A binder for this site on a BLUF domain-containing protein from Alphaproteobacteria has a mixed surface to satisfy. Aromatic and aliphatic side chains lie among polar and charged ones, so covering the greasy patches risks burying a charge without a partner. The binder here is a nanobody. All structures and outcomes are predicted computationally, not measured by experiment.

Target: MLNYIIYYSFSRSEVSSIELEGILRKARDWNQAHEITGLLIYRFNKMFKRGNFLQIIEGPKNSILLAWERISADPRHHTITVLEDGNFVERNFSAWSMGLKNLDTEMLREVPGFININNDHFWSNPNNLKPTALELLRNFYDMG

Starting nanobody: EVQLVESGGGLVQAGGSLRLSCVASGIIDDLNPLAWYRQPPGNERDWVATIIDEFLAYADSVKGRFTVSRDNAKNTLYLQMNSLEPEDTATYYCWDYQSRIWGQGTLVTVSS

Folding the sequences together gives this model.
Amino acid sequence: MLNYIIYYSFSRSEVSSIELEGILRKARDWNQAHEITGLLIYRFNKMFKRGNFLQIIEGPKNSILLAWERISADPRHHTITVLEDGNFVERNFSAWSMGLKNLDTEMLREVPGFININNDHFWSNPNNLKPTALELLRNFYDMG
Amino acid sequence: EVQLVESGGGLVQAGGSLRLSCVASGIIDDLNPLAWYRQPPGNERDWVATIIDEFLAYADSVKGRFTVSRDNAKNTLYLQMNSLEPEDTATYYCWDYQSRIWGQGTLVTVSS
């Protein structure tokens, strides 16, 4: 039995490409060591100069509890809201990855764990993900 | 403490429209996520729509027919439902993600 959490938050400031690479590398290493898979999306709204995080993490119960403590204490974001939590029978993600929306991704293209979420194919093969969770992730990506 | 009260439900013929309201009786941050869910008779609650700041999300079954919006001055969440179908018959609830509070629900019945 795997636990999962989907949350949404606001970044405290615009997150630079260098900062995003640091988040990707550190989070991927930590999540791999704790058997956590999932997807983190950062998007930036240039009109309002606001950034948002949306993340799903899945893994063993104790690992998810530890991850949530780290996420909740992270000073880089605020107004952290759990949108859905629960259990999966099987993993929906093979690894932990990070994607960006409304940002230049060129600098991150070669970093392990970065994915191009603008590709429609990426969203076509969810496994065992609850319809609500999938729809929230897809809608957050497609906002407009 | 947040309390949520839905209204606007009723009986409507297929193809018709209704506008539901959910009034909050506490202070809700403009950035606080809110949602509409619905529970068809004899079934579990299904997600309908979510609003977070300018982000709007809809279940595939209602896209193009339903619009969620909010009026922060009135602490009110709205659901505009157009082109109603008999399968839209359900009790509609608003949900505050932050406080994890449901409203009492408002019944929508769509007749053929």

Numbering runs sequentially along each chain and follows no antibody scheme. Mutations are always in the binder, and each trial is built on and compared with the best design so far.

What does p.Tyr58Thr/p.Tyr97Phe do? In CDR2, Tyr58 makes a backbone hydrogen bond with target Asn139, while Tyr97 in CDR3 rests on target Thr81 and Leu83.

Result: The calculation sees little difference, and the starting design stays. Thr58 only grazes Asn139, but Phe97 keeps the tyrosine's contacts, suggesting that the hydroxyl at 97 is dispensable.

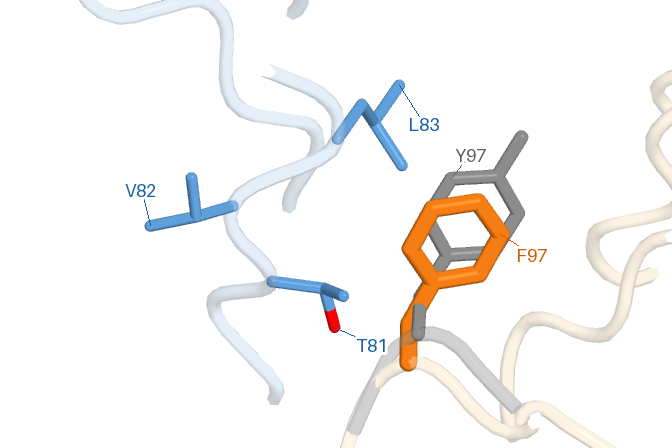
Close-up of p.Tyr97Phe with target Thr81, Val82 and Leu83, showing the old side chain in gray, the new in orange and the target in blue. Only one of the repeated predictions is pictured each time, with dashes for its possible hydrogen bonds; the description keeps to bonds found in a majority of the models.

How does p.Ala57Ile/p.Arg100Asp fare? Ala57 in CDR2 lies against target Asn139, and Arg100 in CDR3 forms a salt bridge with target Asp85.

Result: It is strongly disfavored by the calculation, which finds no reliable pose. Putting an acid opposite Asp85 plausibly turns attraction into repulsion, though the bulkier isoleucine may also interfere.

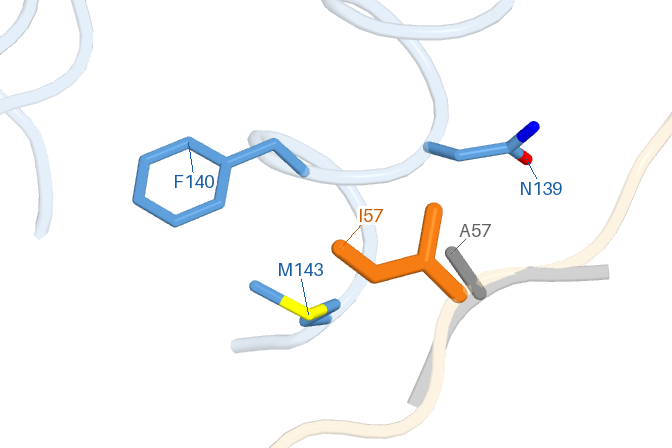
p.Ala57Ile with target Asn139, Phe140 and Met143.

What follows from p.Leu31Phe/p.Tyr97Leu? Leu31 in CDR1 touches target Phe10, and Tyr97 covers target Thr81 and Leu83.

Result: This is expected to be a much weaker binder, with no dependable placement. Both positions remain hydrophobic, so shape may be the difficulty at either one.

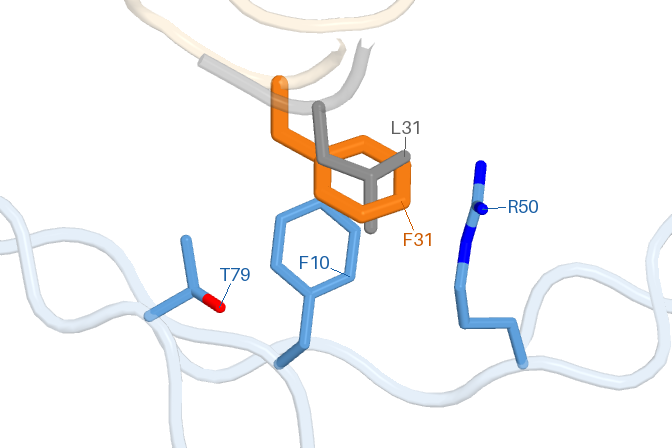
p.Leu31Phe with target Phe10, Arg50 and Thr79.

What about p.Pro33Ala/p.Tyr97Arg? Pro33 in CDR1 and Tyr97 both contact target Thr81.

Result: The calculation heavily disfavors the pair and leaves its position uncertain. Arginine brings charge toward the target's nonpolar Leu83, and alanine may loosen CDR1; either could be responsible.

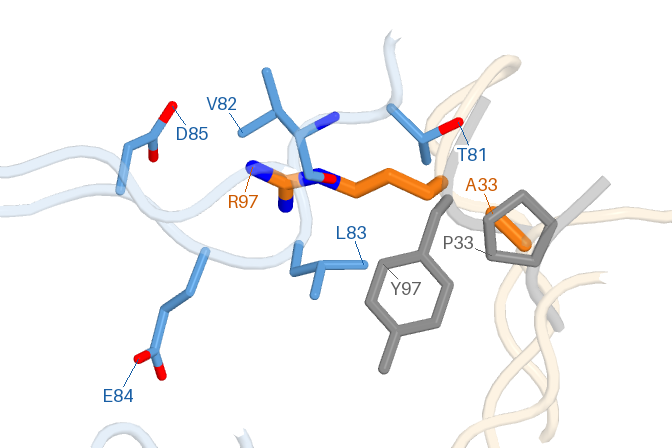
p.Pro33Ala/p.Tyr97Arg with target Thr81 through Asp85.

What is the effect of p.Glu54Ile/p.Tyr97Met? Glu54 in CDR2 hydrogen-bonds to target Asn45 and leans on Phe48 and Met143, while Tyr97 sits on target Thr81 and Leu83.

Result: A far weaker binder is expected, and no convincing complex emerges. Isoleucine cannot hydrogen-bond through its side chain and methionine lacks a flat ring, but their effects cannot be separated.

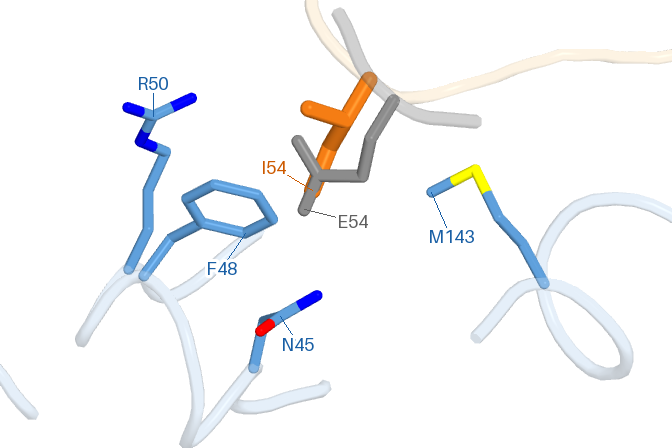
p.Glu54Ile with target Asn45, Phe48, Arg50 and Met143.

How does p.Glu54Gln/p.Leu56Arg compare? Glu54 has its hydrogen bond to target Asn45, whereas Leu56 in CDR2 merely brushes target Asn139.

Result: Predicted binding is about unchanged, so the starting design stays. Gln54 retains only Phe48, and Arg56 skims Asn139 and Met143. The hydrogen bond to Asn45 therefore seems unnecessary here.

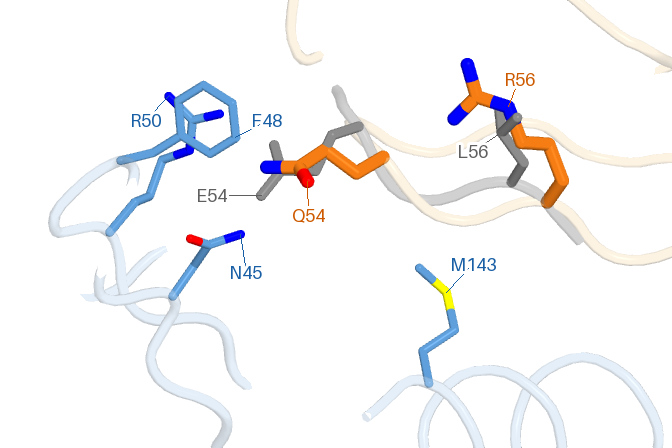
p.Glu54Gln/p.Leu56Arg with target Asn45, Phe48, Arg50 and Met143.

What happens with p.Phe55Gln/p.Ala57Tyr? Phe55 in CDR2 nestles against target Asn139, Phe140 and Met143, and Ala57 meets Asn139.

Result: The variant is disfavored by the calculation. Gln55 hydrogen-bonds to target Arg43, while Tyr57 takes over the phenylalanine's partners and adds Leu136. Moving the ring along the loop apparently fails to replace it.

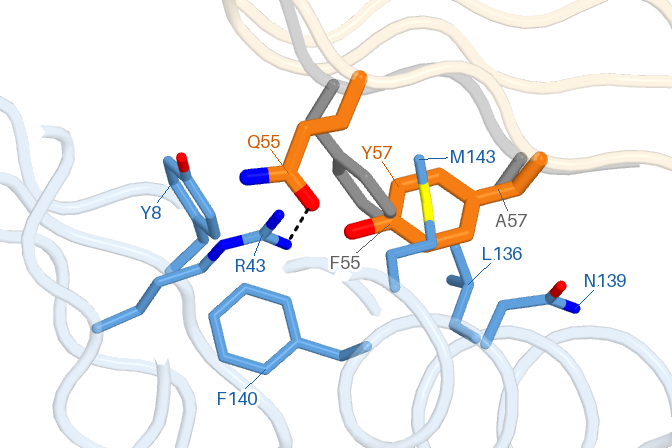
p.Phe55Gln/p.Ala57Tyr with target Arg43, Leu136, Asn139, Phe140 and Met143.

Where does p.Asp53Leu/p.Tyr97Trp lead? Asp53 in CDR2 touches target Phe10 and pairs with target Arg50, and Tyr97 lies on target Thr81 and Leu83.

Result: It is expected to be a weaker binder. Leu53 meets the same partners without a salt bridge, and Trp97 trades Thr81 for Phe140. Binder Thr50 also reaches Phe140 and binder Arg100 bonds to the target's Val82 backbone, but binder Asp60 loses its salt bridge to target Arg138. The lost charge pairs may outweigh the gains.

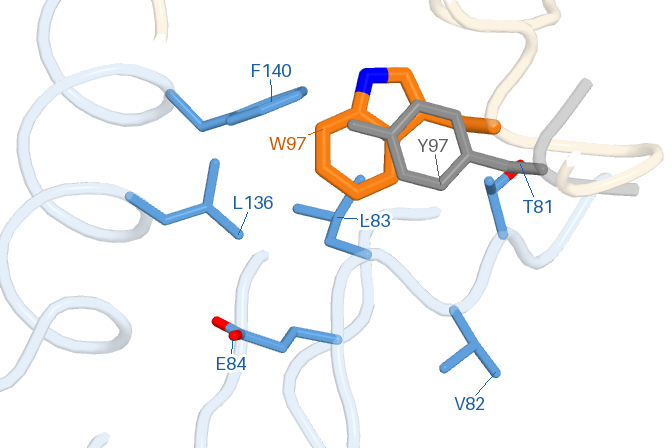
p.Tyr97Trp with target Thr81, Leu83 and Phe140.

What comes of p.Leu31Gly/p.Tyr58Phe? Leu31 rests on target Phe10, and Tyr58 has its backbone hydrogen bond with target Asn139.

Result: This is favored by the calculation and becomes the best design so far. Gly31 makes no lasting contact and Phe58 hardly reaches Asn139, but binder Ile52 gains target Thr81. Binder Phe55 now lies on target Phe10, Phe48 and Gly144. Removing the leucine may let CDR2 settle differently, although neither mutation is tested alone.

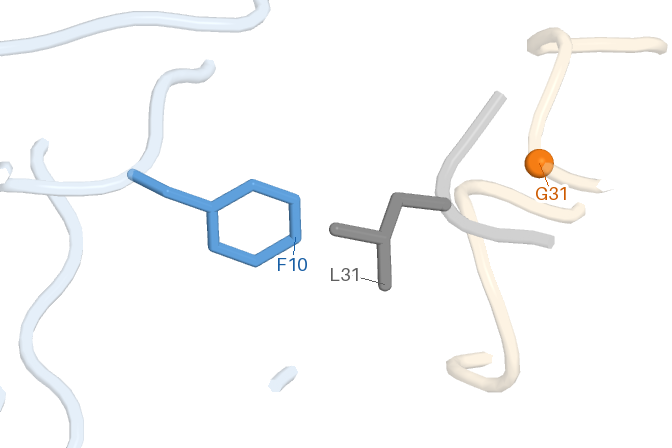
p.Leu31Gly with target Phe10.

With both mutations carried forward, what does p.Asp53Leu/p.Tyr97Asn do? Asp53 still engages target Phe10 and Arg50, and Tyr97 target Thr81 and Leu83.

Result: The calculation strongly disfavors it and cannot place it reliably. Leu53 keeps a pose alongside Trp97, which casts suspicion on the small, polar Asn97, though the parent designs differ.

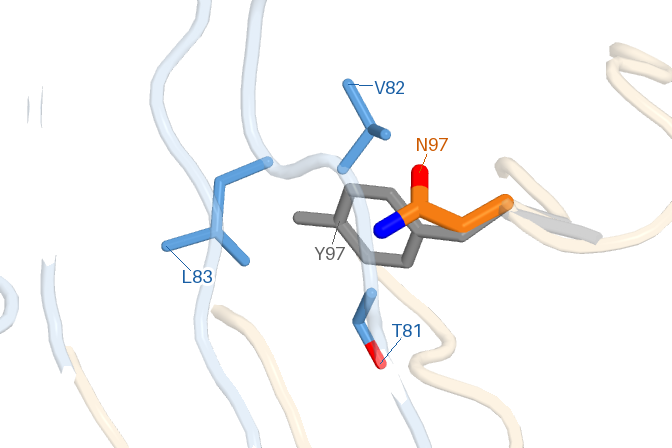
p.Tyr97Asn, laid onto the earlier pose, with target Thr81, Val82 and Leu83.

How does p.Phe55Arg/p.Tyr97Arg turn out? Phe55 contacts target Phe10, Phe48 and Gly144, and Tyr97 contacts target Thr81 and Leu83.

Result: A much weaker binder is expected, without a trustworthy pose. Two rings give way to charges that are probably costly to bury on these largely nonpolar patches.

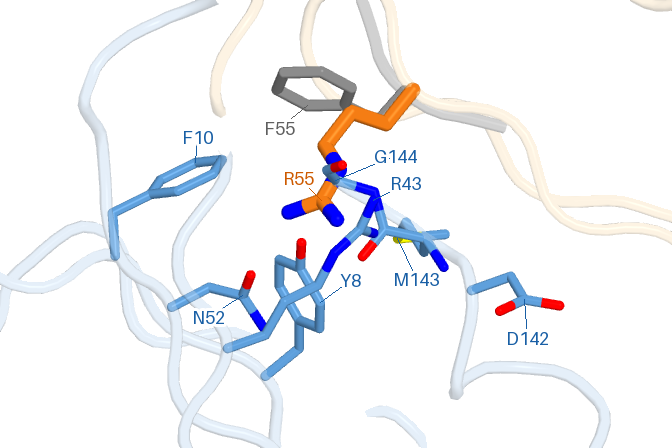
p.Phe55Arg, laid onto the earlier pose, with target Tyr8, Phe10, Arg43 and Gly144.

And p.Phe55Ile/p.Tyr97Arg? The same rings are replaced, one from beside target Phe10 and Phe48, the other from target Thr81 and Leu83.

Result: This too is heavily disfavored by the calculation, with no settled pose. Keeping 55 hydrophobic is not enough when 97 is arginine.

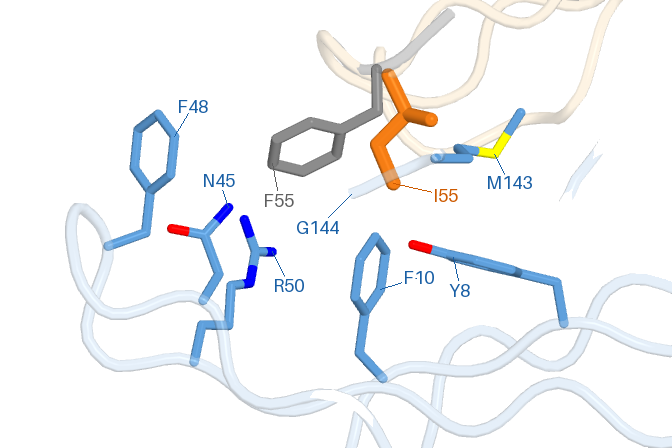
p.Phe55Ile, laid onto the earlier pose, with target Phe10, Phe48 and Gly144.

What does p.Pro33Leu/p.Phe55Ile bring? Pro33 touches target Thr81, and Phe55 sits among target Phe10, Phe48 and Gly144.

Result: It is expected to be a far weaker binder, and its pose shifts. Leu33 spreads over target Tyr8, Thr81 and Leu83, while Ile55 moves to Asn139, Phe140 and Met143. Binder Ile52 loses Thr81 and Met143, and binder Trp47 exchanges Phe140 for Glu135. The extra packing at 33 seems not to compensate for the displaced CDR2.

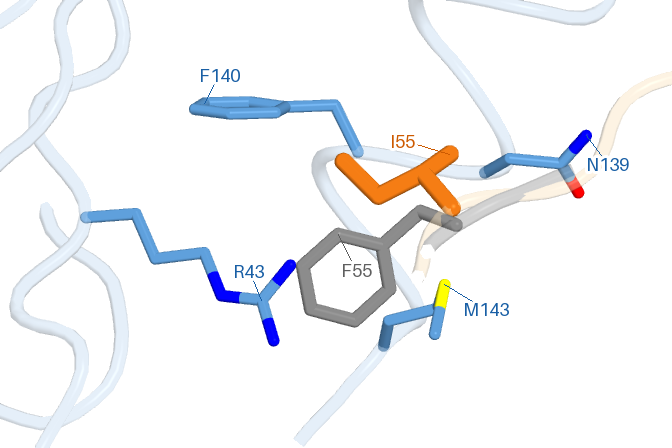
p.Phe55Ile, with the old binder laid onto the new pose, beside target Asn139, Phe140 and Met143.

What is the effect of p.Thr50Phe/p.Phe55Ser? Binder Thr50 in CDR2 lies against target Phe140 and Met143, and Phe55 against target Phe10, Phe48 and Gly144.

Result: The calculation strongly disfavors this pair and finds no credible arrangement. A ring at 50 may crowd the interface, while serine would leave much of the space at 55 empty.

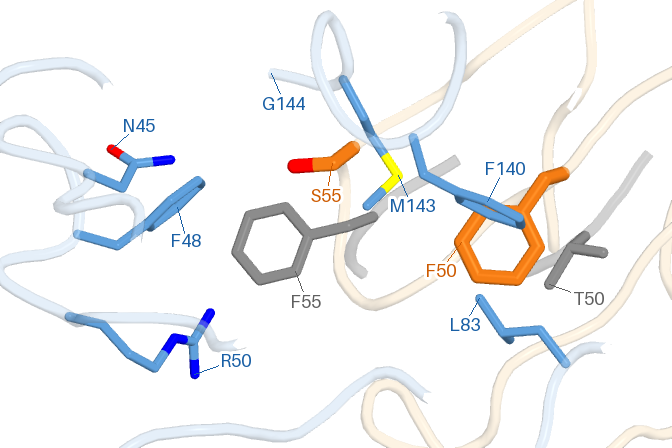
p.Thr50Phe/p.Phe55Ser with target Phe48, Phe140, Met143 and Gly144.

How does p.Ile52Thr/p.Tyr97Met perform? Ile52 in CDR2 spans target Tyr8, Phe10, Thr81 and Met143, and Tyr97 covers target Thr81 and Leu83.

Result: It is expected to be a much weaker binder, and its placement is unresolved. Threonine puts a hydroxyl in a mostly hydrophobic spot, though Met97 also appears in an earlier large loss.

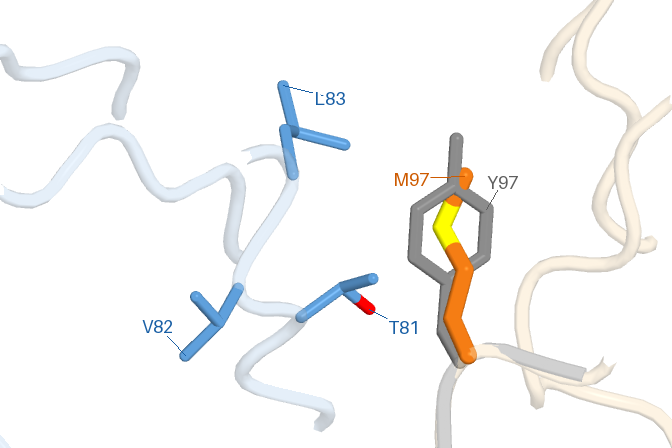
p.Tyr97Met, laid onto the earlier pose, with target Thr81, Val82 and Leu83.

What happens with p.Leu56Asp/p.Phe58Ala? In CDR2, Leu56 only skims target Met143, and Phe58 target Asn139.

Result: A stronger binder is expected, and it becomes the best design so far. Both new residues remain marginal, so their own contacts do not explain the gain. Elsewhere, binder Glu54 forms a salt bridge with target Arg50 and framework Trp47 reaches target Leu136. These may help, despite binder Asp60 approaching the like-charged target Glu135.

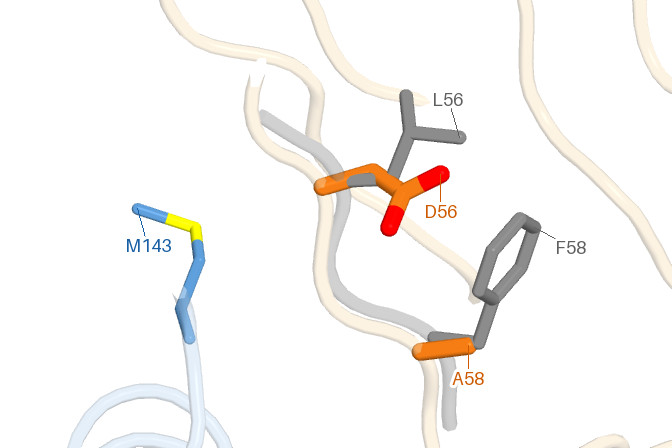
p.Leu56Asp/p.Phe58Ala with target Met143.

With Asp56 and Ala58 retained, what does p.Ala59Lys/p.Tyr97Leu do? Ala59 in CDR2 grazes target Glu135 and Asn139, and Tyr97 lies along target Thr81, Val82 and Leu83.

Result: It is sharply disfavored by the calculation, with no reliable pose. Lysine might have complemented Glu135, but leucine is again likely to be a poor substitute for the ring.

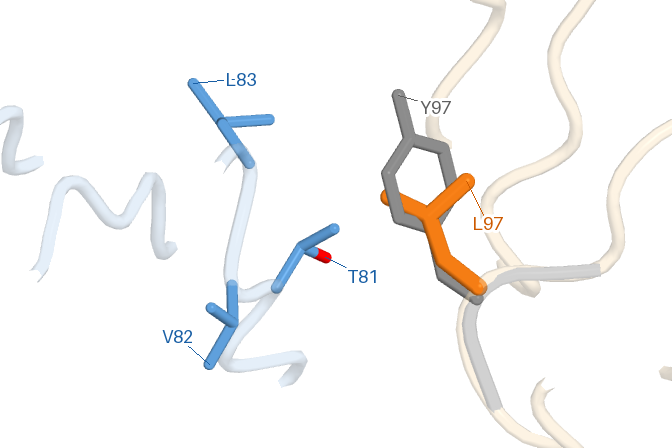
p.Tyr97Leu, laid onto the earlier pose, with target Thr81, Val82 and Leu83.

What follows from p.Pro33Gln/p.Ala59His? Pro33 rests on target Thr81, and Ala59 has only glancing contact with target Glu135 and Asn139.

Result: The pair is favored by the calculation and is kept. Gln33 hydrogen-bonds to Thr81 and extends to Thr79, while His59 just brushes Asn139. Binder Glu54 and Phe55 gain packing with target Arg50 and Asn45, respectively, and binder Asp60 leaves Glu135, though the Trp47 contact with Leu136 and the Ala57 contact with Phe140 disappear. An amide plausibly suits these threonines, but the credit may be shared.

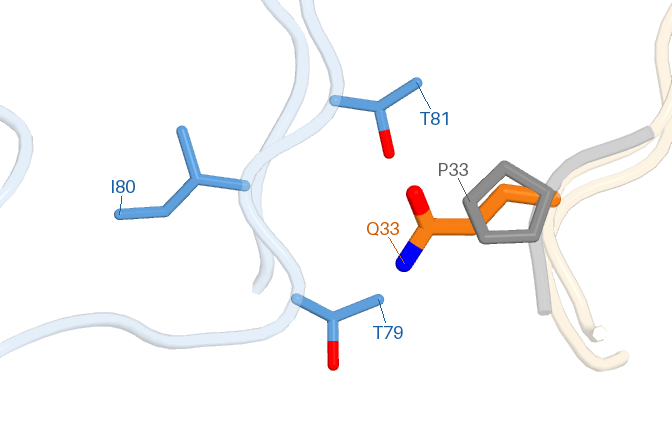
p.Pro33Gln with target Thr79, Ile80 and Thr81.

This design is the best overall. It carries p.Leu31Gly/p.Pro33Gln/p.Leu56Asp/p.Tyr58Ala/p.Ala59His, has a confidently predicted interface and is expected to be a much stronger binder than the starting nanobody.

Final nanobody: EVQLVESGGGLVQAGGSLRLSCVASGIIDDGNQLAWYRQPPGNERDWVATIIDEFDAAHDSVKGRFTVSRDNAKNTLYLQMNSLEPEDTATYYCWDYQSRIWGQGTLVTVSS

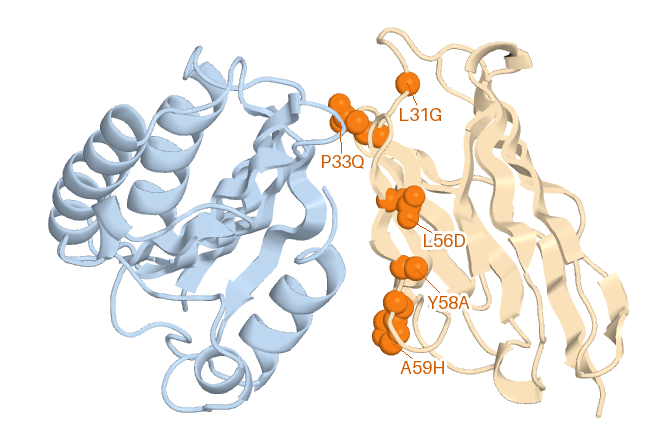
The whole final complex, with the target pale blue, the binder pale orange and side chains that differ from the start as orange spheres.

For this target, the predictions favor a hydrophobic center with polar partners around it. Binder Ile52 covers target Tyr8, Phe10, Thr81 and Met143, Phe55 fits against Phe10 and Phe48, and a tyrosine, or probably a phenylalanine, at 97 covers Thr81 and Leu83. Binder Trp47 and Thr50 meet target Phe140, and Ala57 meets Met143. Around them, the favored design sets acids at 53 and 54 against target Arg50, Arg100 against target Asp85, and a hydrogen-bonding glutamine at 33 against target Thr81. Small residues are accommodated at 31 and 58, and the gains come from changing positions outside the center.

The predictions argue against removing the ring at 55 or 97, enlarging 97 to tryptophan, making 52 polar, adding bulk at 50 or 57, and breaking the salt bridges at 53 and 100. Because every trial pairs two mutations, each preference is an inference, and the firmest are the recurring ones for rings at 55 and 97.